Shaping a minibinder for an actinomycete oxidase family protein

How does a small protein grip a surface where charged side chains, hydroxyl groups and exposed backbone lie among scattered hydrophobic patches? Water already satisfies the polar groups, so a binder must offer something in return for covering them. That is the problem posed by our target, a pyridoxamine 5'-phosphate oxidase family protein from Actinomycetes.

Here is the target: MHPVTKLSEDESWRLLSSVALGRFVATIGTRIEIFPVNFVAQHRSILFRTAEGTKLITALMSDRVAFEADDHNIISGWSVIVRGTAELLESAADIAEAERAQLLPWTATVKRRYVRITPDEISGRYFVFGTAPD

And here is our starting minibinder, 90 residues long: DDDDDDEEDFNFDEEEKKVLKKFKELLKIVKGGKLEDLIKAEREVLDIIEEWGDVYDPDEEITKRRRFLKRKGFKLKEEIKYRLEELANR

In silico complex, binder last:
Amino acid sequence: MHPVTKLSEDESWRLLSSVALGRFVATIGTRIEIFPVNFVAQHRSILFRTAEGTKLITALMSDRVAFEADDHNIISGWSVIVRGTAELLESAADIAEAERAQLLPWTATVKRRYVRITPDEISGRYFVFGTAPD
Amino acid sequence: DDDDDDEEDFNFDEEEKKVLKKFKELLKIVKGGKLEDLIKAEREVLDIIEEWGDVYDPDEEITKRRRFLKRKGFKLKEEIKYRLEELANR
Repeated sequence: MHPVTKLSEDESWRLLSSVALGRFVATIGTRIEIFPVNFVAQHRSILFRTAEGTKLITALMSDRVAFEADDHNIISGWSVIVRGTAELLESAADIAEAERAQLLPWTATVKRRYVRITPDEISGRYFVFGTAPD
Repeated sequence: DDDDDDEEDFNFDEEEKKVLKKFKELLKIVKGGKLEDLIKAEREVLDIIEEWGDVYDPDEEITKRRRFLKRKGFKLKEEIKYRLEELANR
């Protein structure tokens, strides 16, 4: 028995739907930046809301980005990484759909921007804590 | 309203009522079950969250009901975590 196993794409997307906090990862110049985001998995893509003018918006200039989310209990855990490209949603139709997404509360004092990560790769890992093989 | 619900003033359809009934059944298992029961319950909760937690509907009432169902799923996930910790400490 392996303490770490690979998840299928289907299972990876399934697990992403079960949590609401993840990490958007991108580069600005030579720096790697990590932004905690409230997200939803939607149409096999990642959707999250952010404030206009944030450092995160600058990070969208990256050629490729990554996203990670995970969860665990005392027995086992999982981690899913999505890689791809990020874009700001601009069309009224895309924004309206994003507004209906089930995202955690956000302060009303800032302009909302919606980012979608279009994946070209998804990988998931499942691991077991503290369980001896024998 | 059941033991751990906040509000039940929605007019749920028949399929949504089946999900709510399933949540009630799973909660009983979580409160009284053994390790393998909790592991199975966690998988069933994930299935429900995936199937019923998509709240992207232009009808606001449907969105509210789906959000409520997703929140119930999340609450049950947390209860399972606590129960697994209790069993692991025995």

Every structure and every verdict on binding here is computed, and none has been checked by experiment. The binder meets the target mainly through its third and fourth helices and the loop between them. Each trial mutates the best design so far, which we call the baseline. Residues belong to the binder unless I assign them to the target.

We begin with E50N+K77A, and the predicted call is greatly reduced binding. In the baseline, E50 on helix 3 forms a salt bridge with target R14, and K77 on helix 4 forms one with target D71. The mutations remove both charges, and the variant cannot be placed reliably. Losing those pairings is a plausible cause, though we cannot divide the blame.

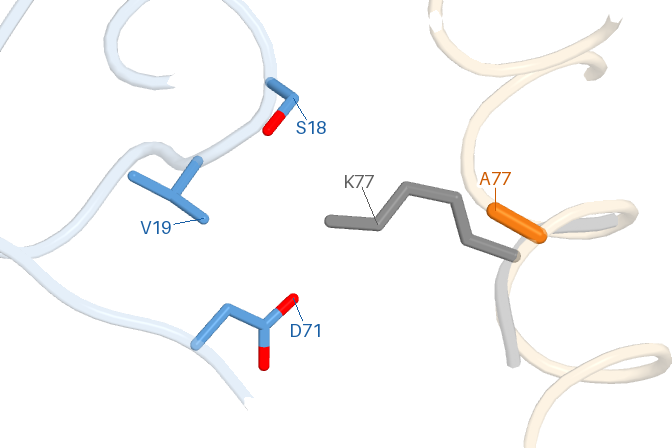
K77A overlaid on the earlier pose near target S18, V19 and D71, with the old side chain gray, the new one orange and target residues blue. The close-ups each come from a single predicted structure, whose polar contacts are dashed; the description keeps to bonds found in a majority of the models.

For R43F, the predicted change in binding is a decrease. R43, on helix 3, has a hydrogen bond involving backbone with target R14. With phenylalanine there is no dependable pose to inspect, so we can only infer that a bulky, nonpolar ring suits this spot poorly.

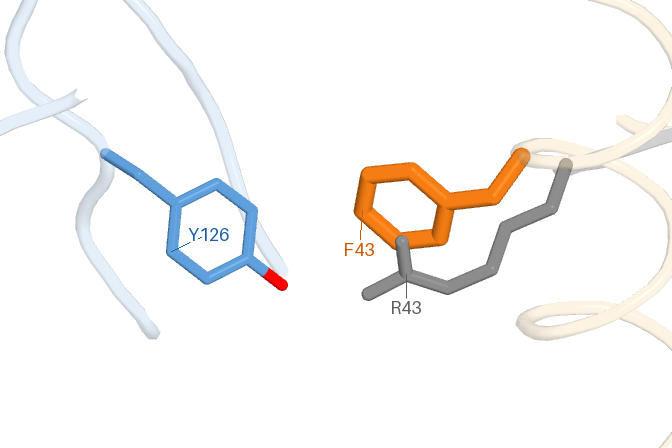
R43F, shown with target Y126.

Once E85P is in the sequence, affinity is expected to be lower. E85 only grazes target I74, yet the variant's placement becomes uncertain. Proline lacks the amide hydrogen that a helix relies on, so it probably disturbs helix 4 near L84 and A88, which rest against target N73 and I74.

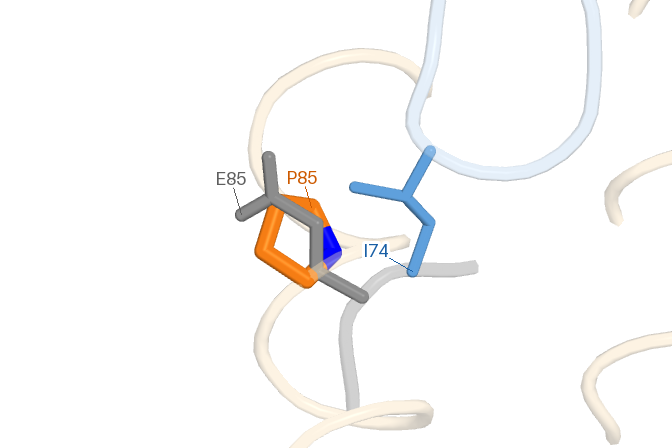
E85P, shown with target I74.

For E85R, the model expects binding to hold about steady. Arginine brushes target I74 as glutamate does, while R67 loses its packing against target Q102. Since reversing the charge is tolerated, the trouble with proline more likely lies in the backbone. The starting design remains our baseline.

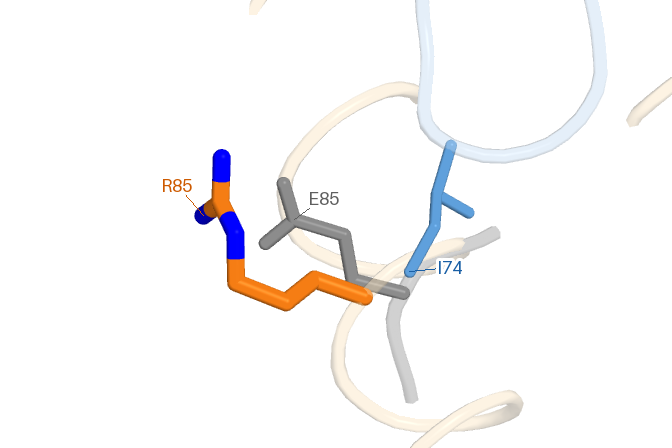
E85R, shown with target I74.

We turn to E50D+V55P, and the predicted call is enhanced binding. The shorter D50 still lies against target R14 but gives up the salt bridge. In the loop, V55 has no lasting contact, whereas P55 touches target A101 and may also stiffen the chain. Either mutation could be responsible, but that salt bridge appears dispensable here. Both enter the baseline.

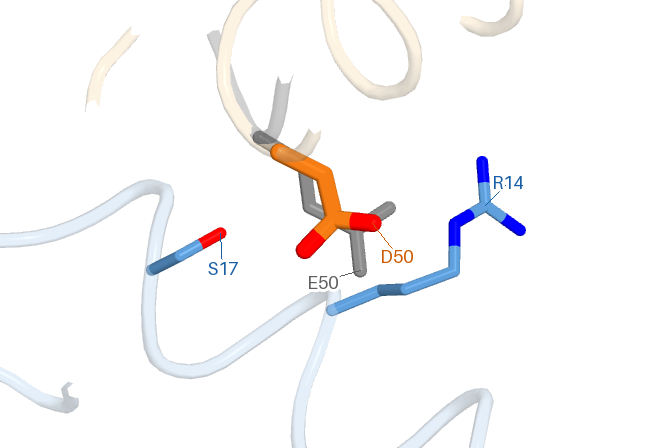
E50D beside target R14 and S17.

The computed change for R67W+K77E is a large decrease in binding. On helix 4, R67 hydrogen-bonds to the backbone of target R100, while K77 lies against target S18 and pairs with target D71. The variant finds no convincing pose. Tryptophan may fit badly where arginine reaches in, and glutamate would face a like charge, but this trial cannot separate the two.

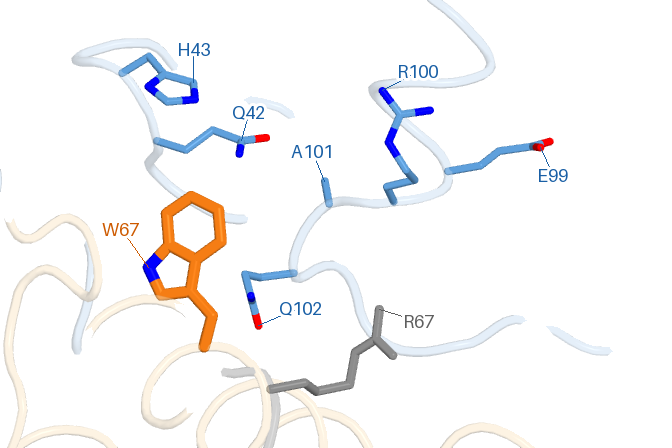
R67W with target Q42, H43 and E99 through Q102.

With R90H in place, predicted affinity is essentially unchanged. This is the binder's C-terminal residue, and neither side chain keeps a contact with the target. The baseline retains arginine.

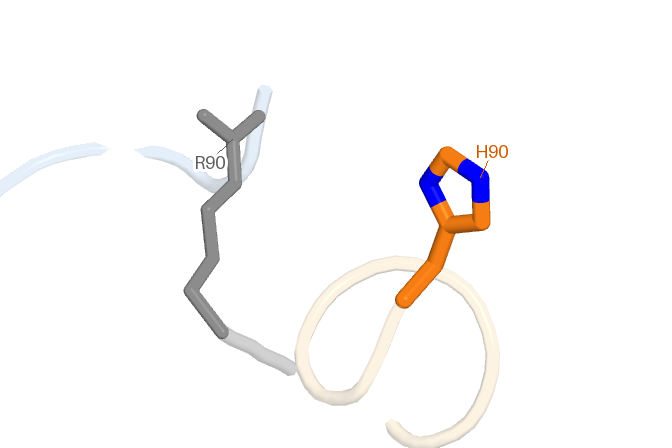
R90H, with the old binder overlaid on the new pose and no target residue close enough to draw.

For D47H+F74I, the model expects binding to fall sharply. D47 on helix 3 has a salt bridge to target R14, and F74 on helix 4 covers target S18 and V19. We get no trustworthy pose afterward. Histidine removes the negative charge and isoleucine replaces a broad ring with a smaller, branched group, so either could be costly.

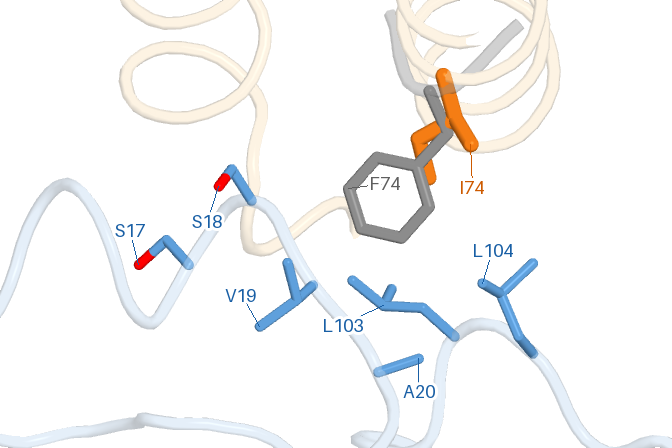
F74I with target S17 through A20, L103 and L104.

Next is Y56F+K70E, and the prediction is much weaker binding. Y56, in the loop, sits against target Q42, H43 and E97, while K70 on helix 4 only skims target S17. The variant loses a hydroxyl and reverses a charge, and its position on the target is unresolved. The contacts do not tell us which matters.

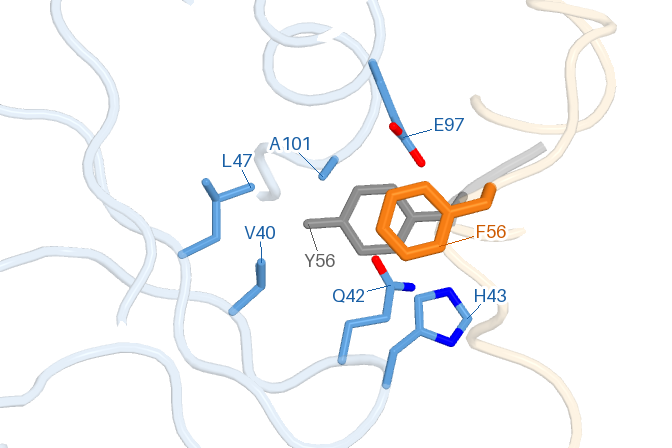
Y56F overlaid on the earlier pose, with target residues including Q42, H43 and E97.

For R43S, the predicted change is a large increase in binding. In the current baseline, R43 hardly reaches target R14. Serine hydrogen-bonds to it through both side-chain and backbone interactions, and nearby L46 now packs against it too. A small polar residue probably lets helix 3 settle closer than either arginine or phenylalanine allows, while avoiding a second positive charge. We carry S43 forward.

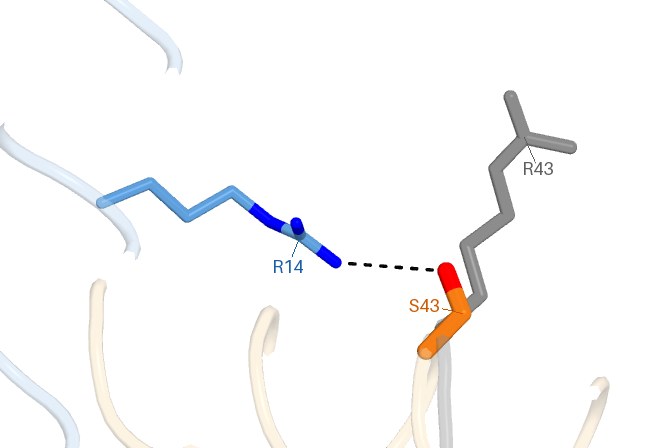
R43S beside target R14.

Once K81Q is in the sequence, modelled affinity is far lower. K81 on helix 4 forms a salt bridge with target D71, and glutamine keeps only a hydrogen bond to it. Because this mutation comes alone, it is our cleanest sign that the aspartate prefers a charged partner to a merely polar one.

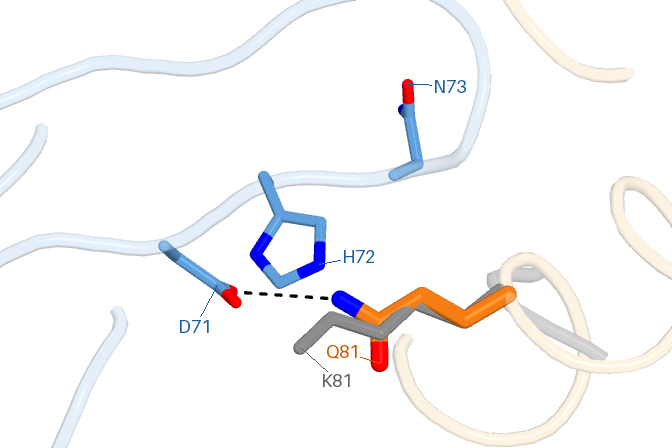
K81Q with target D71, H72 and N73.

For R67N+F74Q, binding is expected to drop steeply. R67 hydrogen-bonds to the backbone of target E99 and R100, and the shorter asparagine keeps only the latter. Q74 bonds to the backbone of target S17 and still touches target S18, but loses the ring's contact with target V19. Elsewhere, I49 gains packing against target S17 and S18, while E78 comes close to the like-charged target D71. The lost contacts and that repulsion may all contribute.

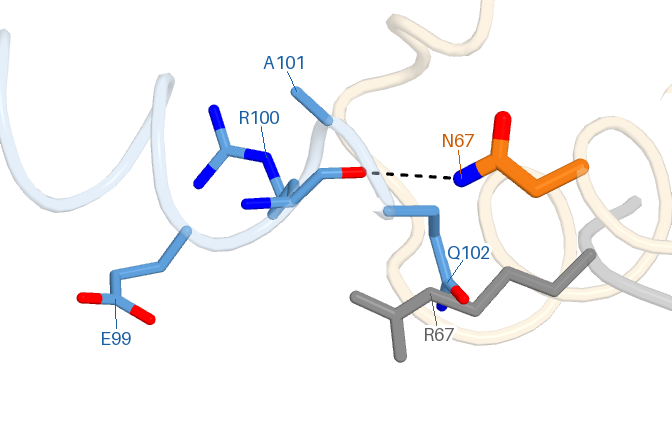
R67N with target E99, R100, A101 and Q102.

Now take L35R, where the predicted call is no real effect on binding. On helix 3, leucine makes only glancing contact with target I75. Arginine packs against it more fully, but E42 loses its hydrogen bond to target N73. Perhaps the two changes cancel. We keep leucine.

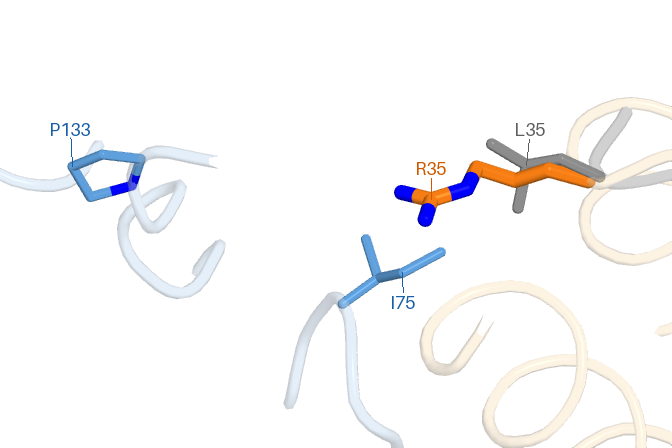
L35R with target I75 and P133.

The computed change for G53N is an increase in binding. This loop glycine has no steady partner, whereas asparagine lies against target S17 and makes hydrogen bonds involving backbone with target A41 and Q42. Around it, D50 gains a hydrogen bond to target S17, D54 gains one to target H43, and Y56 trades target H43 for target R100. The asparagine seems to seat the loop as a whole, and it joins the baseline.

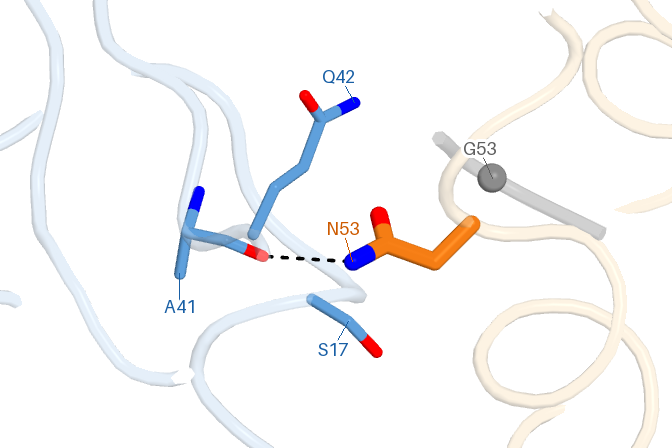
G53N with target S17, A41 and Q42.

With E42D+N53T in the sequence, predicted affinity is much lower. Shortening E42 on helix 3 loses its hydrogen bond to target N73. Threonine, branched close to the backbone, gives up the asparagine's bonds and merely brushes target V40 and Q102. L35, D54 and Y56 also lose packing, and new contacts from L46, D50 and D57 apparently fail to compensate. We cannot assign the loss to one mutation.

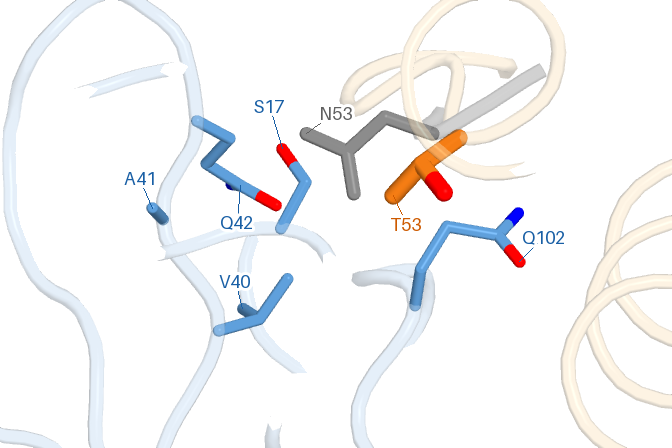
N53T with target S17, V40, A41, Q42 and Q102.

For L46I+I49M, the model expects binding to rise. Both sit on helix 3. Where L46 meets only target R14, isoleucine also reaches target L15 and S18. Where I49 skims target S17 and S18, flexible methionine settles against the latter. N53 also gains a hydrogen bond to target S17 and P58 meets target R100, although D54 leaves target Q42. The pair probably improves the fit between the surfaces, and both are kept.

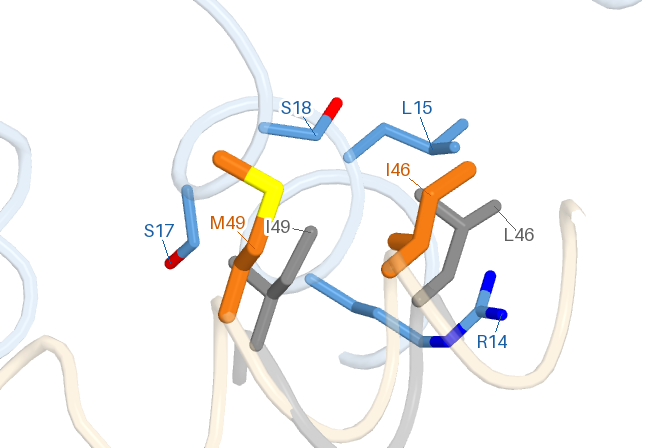
L46I+I49M with target R14, L15, S17 and S18.

The best design overall therefore carries R43S+L46I+I49M+E50D+G53N+V55P. It has a confidently modelled interface and is predicted to bind far better than the start.

Its sequence is: DDDDDDEEDFNFDEEEKKVLKKFKELLKIVKGGKLEDLIKAESEVIDIMDEWNDPYDPDEEITKRRRFLKRKGFKLKEEIKYRLEELANR

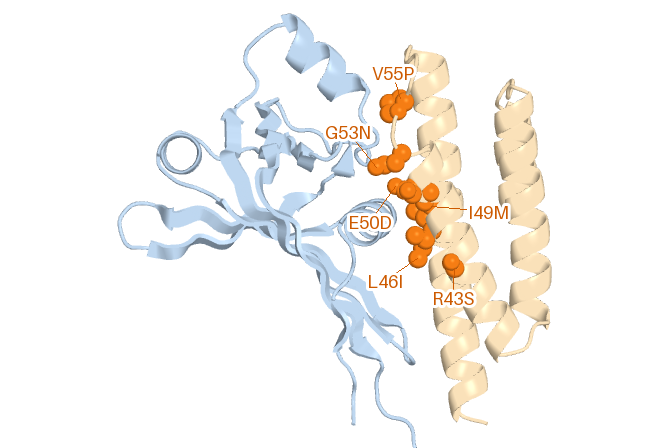
The final complex, with the target pale blue, the binder pale orange and side chains that differ from the start as orange spheres.

So what does this target want? Around target R14, the predictions favor a small hydrogen-bonding residue at binder position 43, alongside the salt bridge from D47. They favor isoleucine at 46 and methionine at 49, tested together, against the target helix that holds L15 and S18. In the loop they favor asparagine at 53, which engages target S17, A41 and Q42, with D50 and P55, also tested as a pair, on either side.

On helix 4, the favored designs present positive charge to target D71 through K77 and K81, with the clearest evidence for K81. They also keep a long hydrogen-bond donor at 67 for the target's backbone around E99 to L103, and an aromatic ring at 74 over target S18 to A20, although these two positions are only ever tested in double mutants. Positions 35, 85 and 90 show some freedom. The predictions argue against a bulky residue at 43, proline at 85 within the helix, and neutralizing or reversing the charges that face target D71.